Side-chain swaps in a minibinder against a Leptospira UTRA domain protein

The target is a UTRA domain-containing protein from Leptospira, and the sequence used here may cover just one domain of it. The binding site combines loops with short stretches of helix.

Target sequence: MGHLVEGSTFSIHDSHSEYESLVNPGEEFEFHPWLASRIRDRIGMPDSILRLQEISCDEASCPVTETRVEVLRGQTLEPLYLFRFGRRKEQISKLDFQLSFERQKKLS

Starting minibinder, 72 residues: QPPSREEAYDILLDMLEEVLMQVSSERFRRMAFAVYHEAFRKIKASLPEERRRILAEARRKFEAVVAEARAQ

Predicted starting complex, target first:
């Protein structure tokens, strides 16, 4: 079984995670005292582990930053949902969350 | 009685969201988040009796951001 790891959806040439944070149930992300709890509440998974990554395109003609939050099943780390934000991790607002929630992908 | 840390975060977040409804440019949005993160850091390290002063300072800075945005 091969693992196909997709690159960033907005990267054409080179992308990489410049930041990664993983929070256990009951923990909050460093920059937002509200985001993890809101995700868990809205999807109904209080036991989930959340992985936040900030992904950037290095090409000067396409400087884009995307923040992704994966919702992982707490016991297995199975990725269940993906939230995508077209902003730096520090600049996510409640409106950004609502838009991301409306467009979130169920992964399994 | 002084607000709890969590209550102070809620008040701060409400202020930020109000400002974000009033500014549209990325420059002013960045300025609003700078005020928010400074205040968040101060509240995290604060004694309870300091929280009202921290929130009042943040409110003044948020008002300044909106005033500058309206002046352009």
């Amino acid at each position: 079984m091969g693992h196909l790891v997709e690159g960033s959806t907005f990267s054409i040439h080179d992308s990489h995670s410049e930041y990664e944070s993983l929070v256990n149930p009951g923990e909050e992300f460093e920059f937002h005292p509200w985001l993890a709890s809101r995700i868990r509440d809205r999807i109904g998974m209080p036991d989930s582990i959340l992985r936040l990554q900030e992904i950037s395109c290095d090409e000067a003609s396409c400087p884009v930053t995307e923040t992704r939050v994966e919702v992982l099943r707490g016991q297995t780390l199975e990725p269940l949902y993906l939230f995508r934000f077209g902003r730096r991790k520090e600049q996510i607002s409640k409106l950004d969350f609502q838009l991301s929630f409306e467009r979130q992908k169920k992964l399994s | 009685q002084p607000p709890s840390r969590e209550e102070a975060y809620d008040i701060l977040l409400d202020m930020l969201e109000e400002v974000l409804m009033q500014v549209s440019s990325e420059r002013f949005r960045r300025m609003a988040f700078a005020v928010y993160h400074e205040a968040f850091r101060k509240i995290k390290a604060s004694l309870p009796e300091e929280r009202r002063r921290i929130l009042a300072e943040a409110r003044r800075k948020f008002e300044a951001v909106v005033a500058e945005a309206r002046a352009q």

On the target, loop residues E28, E30, F31, H32 and P33 lead into a helix carrying W34 and R38. Another loop supplies R87, E90, Q91, I92 and S93, followed by helical K94, L95 and D96. All structures and binding effects described here are computed, and nothing has been measured. Each round makes one swap in the binder and compares the result with the parent, the best design up to that point.

Round 1 tries Y9W in the binder's first helix, and the ranking is essentially unchanged. The model cannot place either the starting design or the variant reliably on the target, so there are no contacts to compare. The larger ring brings no evident benefit, and Y9 stays.

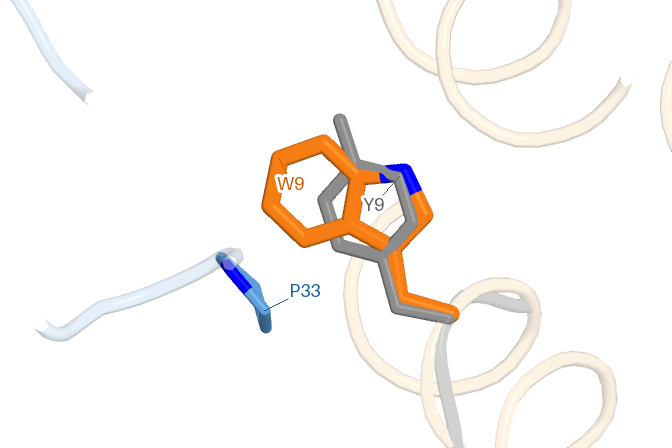
Y9W near target P33, with the old binder laid onto the new pose, the old side chain in gray, the new one in orange and the target in blue. Here and below, any dashes link polar atoms that lie close in one sampled model; only those that persist from model to model count as bonds in the text.

In round 2, E17D in the same helix ranks better and becomes the parent. The binder now has a defined position, with D17 lying against target K94 and forming a salt bridge to it. Aspartate keeps the negative charge of glutamate on a side chain one carbon shorter, which suggests that the benefit comes from length.

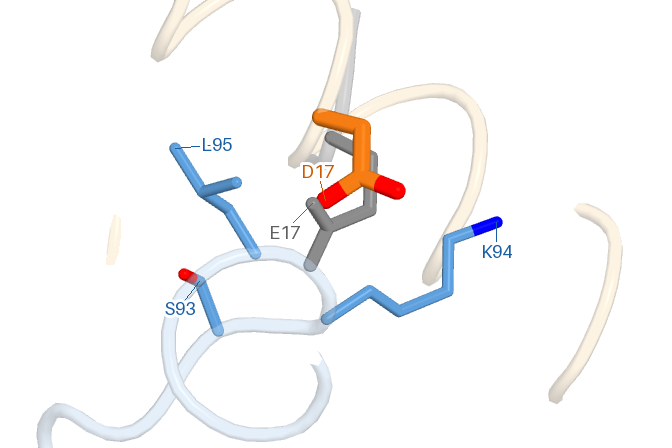
E17D beside target S93, K94 and L95.

With L13F in round 3, predicted affinity decreases sharply. The parent's L13, on the first helix, nestles against target W34 and K94, whereas the variant has no dependable placement. A rigid phenyl ring is probably too bulky for a space that suits leucine.

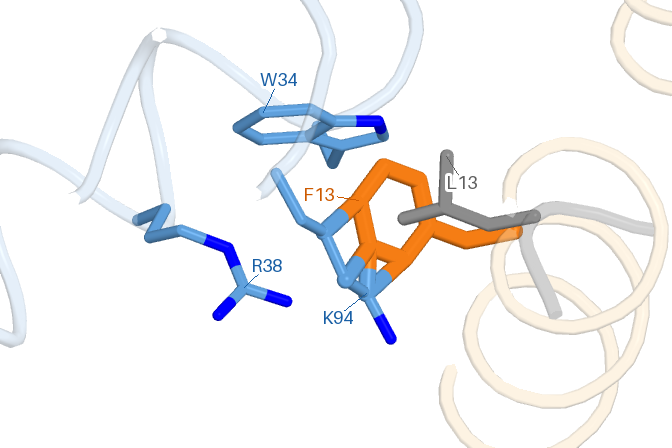
L13F with target W34, R38 and K94.

Round 4 makes F33W in the second helix, and the design ranks far worse. Binder F33 rests along the target loop at Q91, I92 and S93. With tryptophan the docking becomes uncertain, perhaps because the fused rings cannot lie along that loop as the smaller ring does.

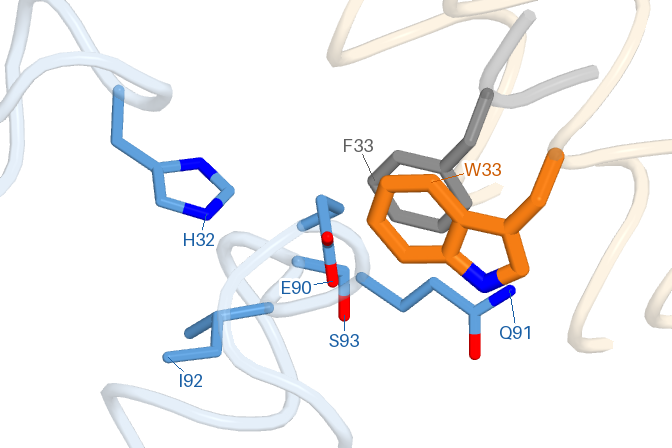
F33W among target H32, E90, Q91, I92 and S93.

E26Y, in round 5, is much less likely to bind, by the model. The parent's E26 sits early in the second helix and only grazes target Q91, yet with tyrosine the model no longer settles on a binding arrangement. So faint a contact does not explain so large a loss.

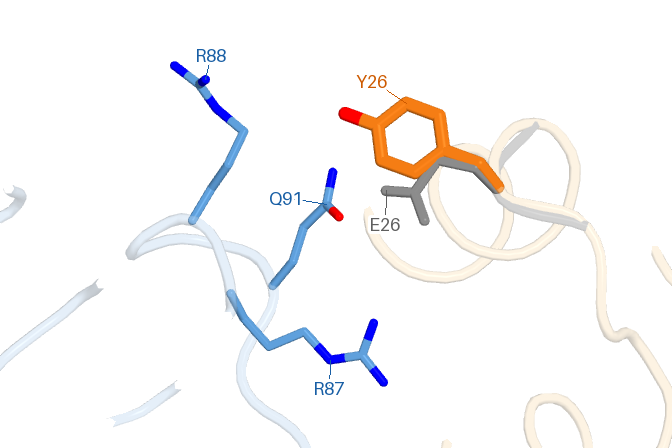
E26Y laid onto the parent's pose, near target R87, R88 and Q91.

Round 6 tests F33E, which is predicted to bind far more weakly. The ring that covered target Q91, I92 and S93 gives way to a flexible, charged side chain, and the complex is no longer well defined. Glutamate probably offers too little nonpolar surface, and burying its charge would be costly.

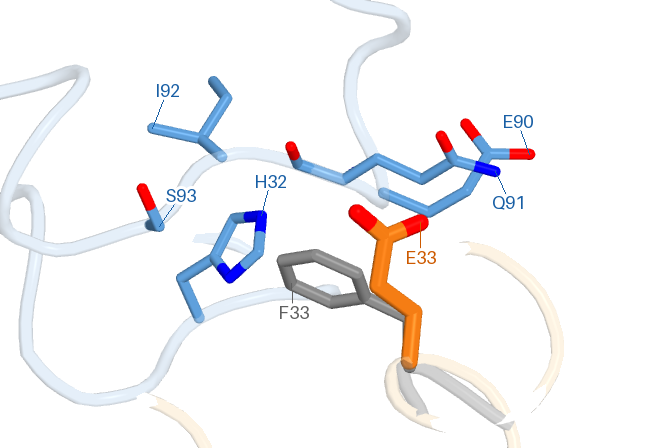
F33E overlaid on the parent's pose, with target H32 and E90 through S93.

The swap in round 7 is D14W, and it ranks far worse. On the first helix, D14 makes a salt bridge with target K94. Tryptophan cannot supply that charge pairing, and the variant finds no clear seat on the target. The lost charge, the added bulk or both could be responsible.

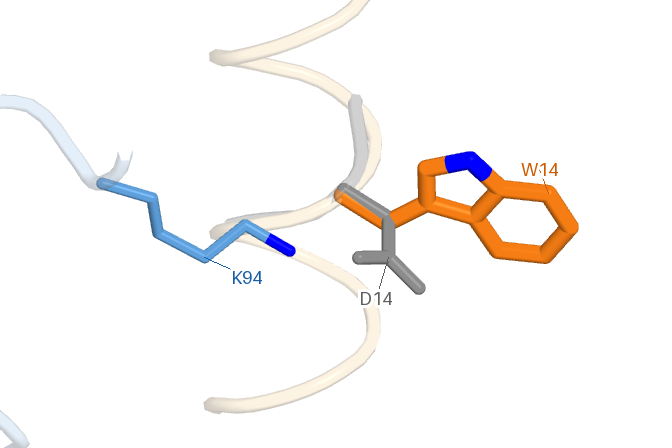
D14W placed on the parent's pose, next to target K94.

Predicted affinity decreases with Y9S in round 8. Binder Y9 leans on target P33, a common pairing of an aromatic ring with proline, while the serine variant cannot be positioned with confidence. Since tryptophan made little difference in the starting design, a broad ring may be what matters, although that earlier comparison involved poorly defined complexes.

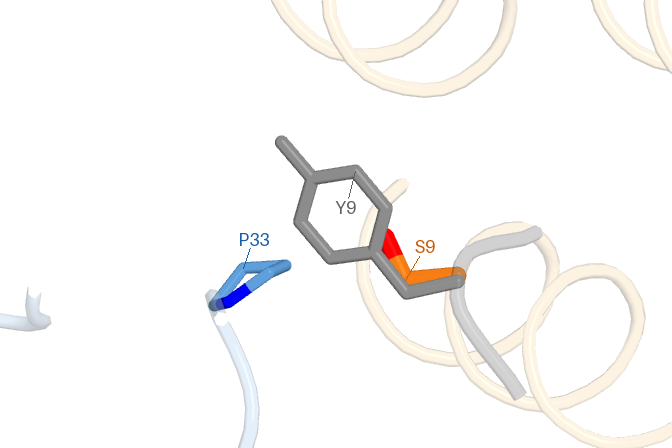
Y9S beside target P33.

Round 9 introduces E26W, which ranks worse. The light touch of binder E26 on target Q91 is replaced by an uncertain binding mode. The loss is smaller than with tyrosine even though tryptophan is larger, so size alone is an unlikely explanation.

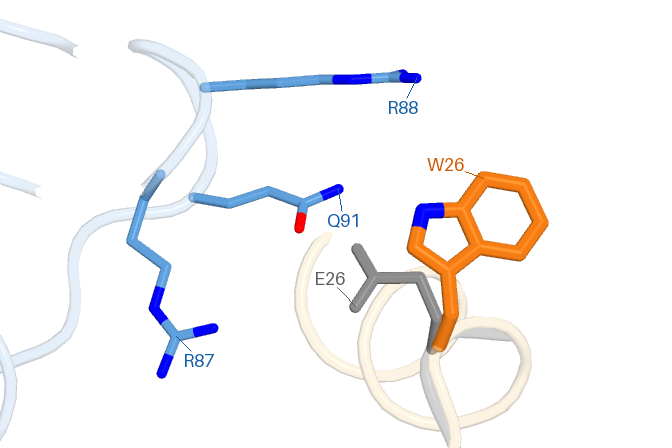
E26W with target R87, R88 and Q91.

In round 10, D17Y is predicted to bind much more weakly. The swap removes the acid that pairs with target K94, and the model loses its clear picture of the complex. Together with round 2, this suggests that a short acidic side chain fits here better than a longer or aromatic one.

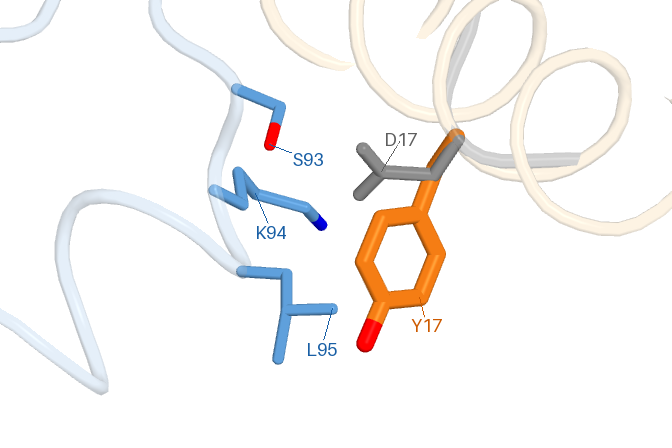
D17Y superimposed on the parent's pose, by target S93, K94 and L95.

Round 11 brings E26V, and the model finds it less likely to bind. Where glutamate brushed target Q91, valine leaves the placement unresolved. Tyrosine, tryptophan and valine all remove a negative charge, so a longer-range attraction to target R87 or R88 may be involved, though no direct contact shows it.

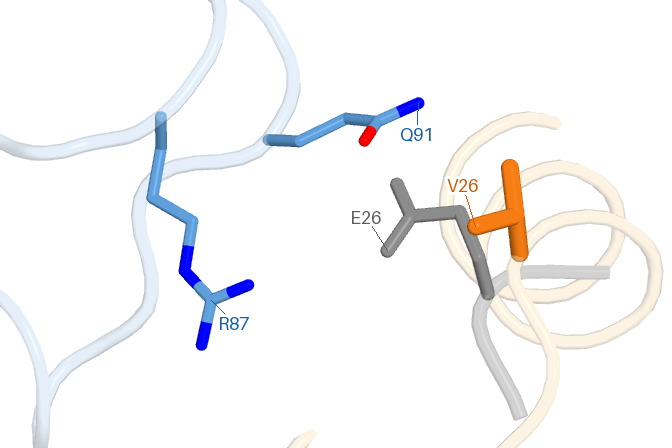
E26V near target R87 and Q91.

With D10E in round 12, predicted affinity increases greatly, and the variant becomes the parent. D10, on the first helix, had no consistent contact with the target, but E10 forms salt bridges with target R38 and K94. The extra carbon appears to bring the carboxylate within reach of these positive groups. Binder D17 meanwhile stops pressing against target K94.

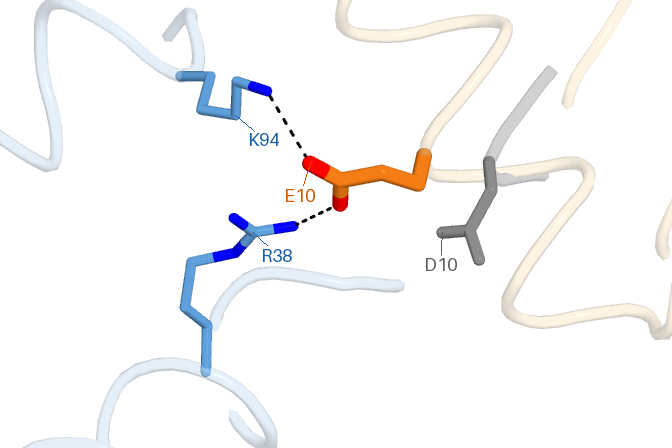
D10E with target R38 and K94.

Round 13 applies D17E, restoring the starting residue, and ranks far worse. In this parent D17 only skims target S93, K94 and L95. E17 lies against target K94 and hydrogen-bonds to its backbone, but binder Y36 loses both its hydrogen bond and its packing with target H32. The longer side chain may shift the binder, gaining a local contact at the expense of the second helix. D17 is kept.

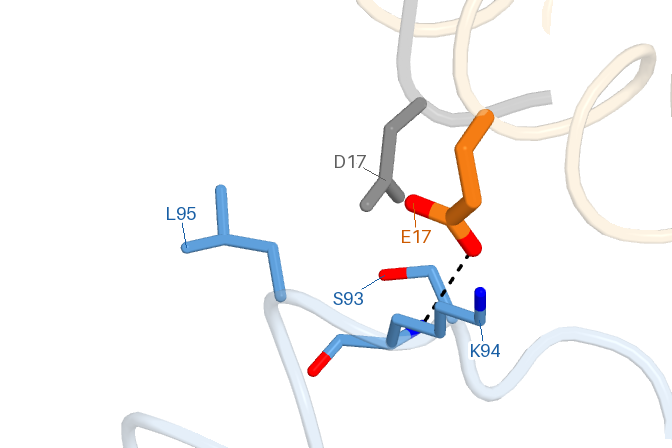
D17E alongside target S93, K94 and L95.

By the model, F33T in round 14 is far less likely to bind. Small, polar threonine is unlikely to cover target Q91, I92 and S93 as phenylalanine does, and no reliable complex emerges. Larger, charged and smaller replacements have all lost heavily, which points to a close match between this loop and the phenyl ring.

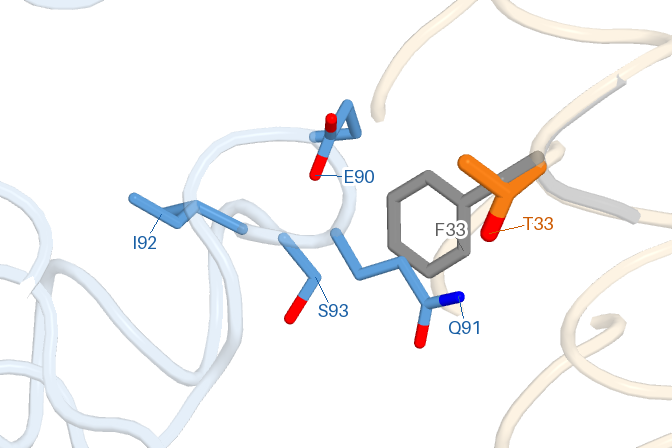
F33T laid onto the parent's pose, with target E90, Q91, I92 and S93.

Round 15 makes F40Y on the second helix, and predicted affinity decreases steeply. F40 touches target P33 and W34, while Y40 keeps only P33. Binder D17 regains its packing with target K94, but binder Y36 loses its hydrogen bond and packing with target H32, and binder H37 loses its hydrogen bond to the backbone of target F31. Making room for the added hydroxyl may displace this part of the helix.

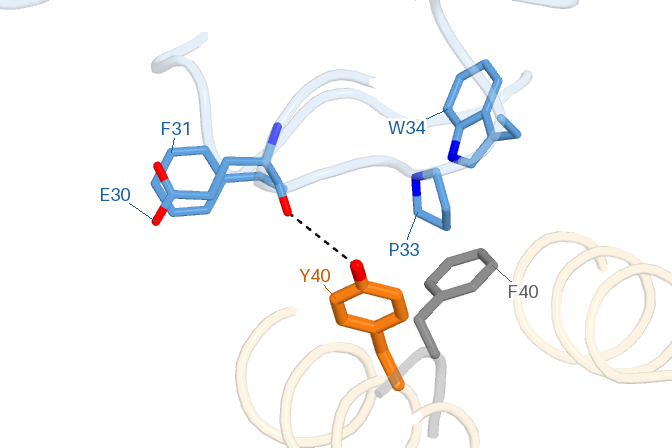
F40Y among target E30, F31, P33 and W34.

F40V, in round 16, is predicted to bind much more tightly and is carried forward. Valine keeps the contact with target P33 and gives up the one with W34. Binder K44 now reaches target P33, while binder H37 loses its hydrogen bond to the backbone of target F31. A compact side chain plausibly lets the helix settle around the proline. F40Y shared both losses, so its poor result more likely reflects the disruption of binder Y36.

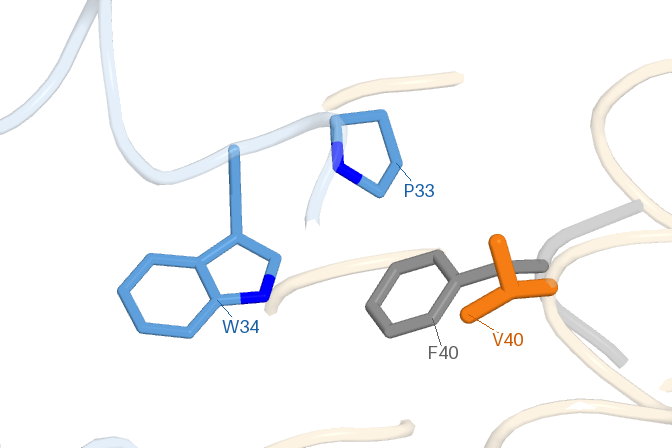
F40V beside target P33 and W34.

In round 17, V40M ranks about level with the parent, so V40 stays. Methionine touches target W34 as well as P33, and binder E26 gains a hydrogen bond to target Q91, but binder K44 comes away from the proline. These changes may offset one another. Methionine is long but flexible, so the drawback of the aromatic residues here may be their rigid bulk.

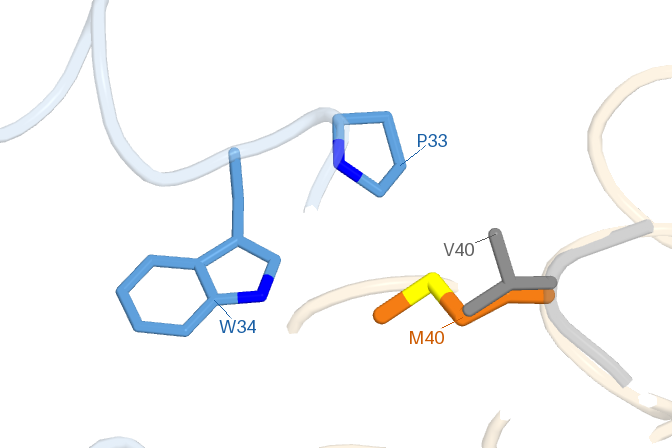
V40M with target P33 and W34.

Round 18 swaps in K44M, which ranks worse. Both lysine and methionine lie against target P33 from the second helix, so the contacts do not account for the difference. Lysine's positive charge might be useful near target E28 and E30, although no salt bridge is seen.

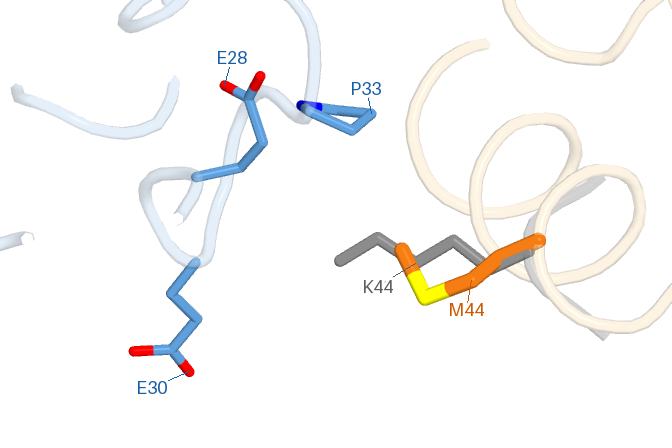
K44M near target E28, E30 and P33.

L16A, in round 19, is predicted to bind far more weakly. L16 on the first helix makes only glancing contact with target S93, yet the alanine variant has no trustworthy docked position. The direct contact seems too slight to explain this, and leucine may instead help hold the binder's helices in shape.

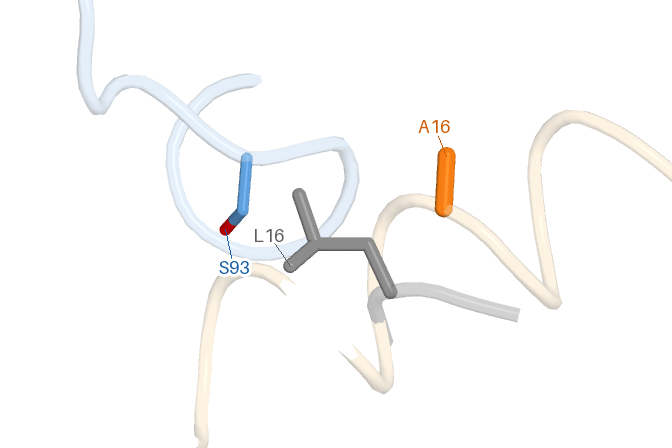
L16A next to target S93.

The best design overall is the round 16 variant, which carries D10E, E17D and F40V. It ranks far better than the starting design, and its interface is predicted with confidence.

Its sequence: QPPSREEAYEILLDMLDEVLMQVSSERFRRMAFAVYHEAVRKIKASLPEERRRILAEARRKFEAVVAEARAQ

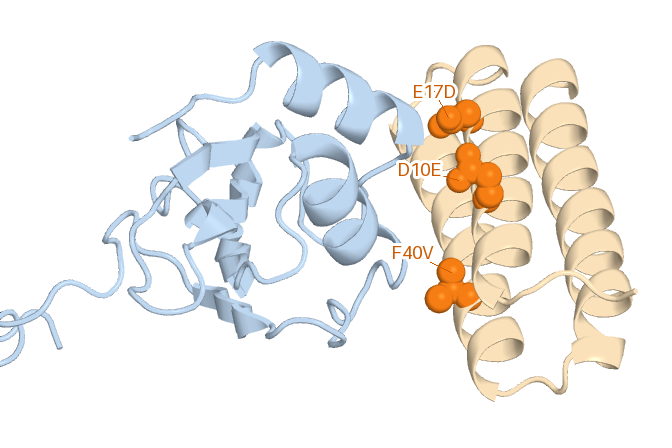
The whole final complex, with the target in pale blue, the binder in pale orange and the side chains changed by D10E, E17D and F40V as orange spheres.

The predictions favor a first helix that presents acids of suitable length to the target's positive patch: glutamate at binder position 10 to reach target R38 and K94, aspartate at 14 to pair with K94, and the short aspartate at 17. Alongside these, they favor leucine at 13 against target W34 and K94, an aromatic ring at 9 against target P33, and leucine at 16.

On the second helix, they favor phenylalanine at 33 along target Q91 to S93, a nonaromatic hydrophobic residue such as valine or methionine at 40, and lysine at 44, with the latter positions both meeting target P33. Binder Y36 hydrogen-bonds to target H32 and W34, and binder H37 lies against target F31 and E90 and hydrogen-bonds to the E90 backbone. Binder R29 sits near the like-charged target R87. None of Y36, H37 or R29 was swapped, so their individual worth is untested.

The model disfavors aromatic residues at binder positions 13, 14, 17, 26 and 40, removal of the charges at 14, 17, 26 and 44, and swaps that pull binder Y36 away from target H32. It also favors keeping binder L16 and E26, even though they hardly meet the target.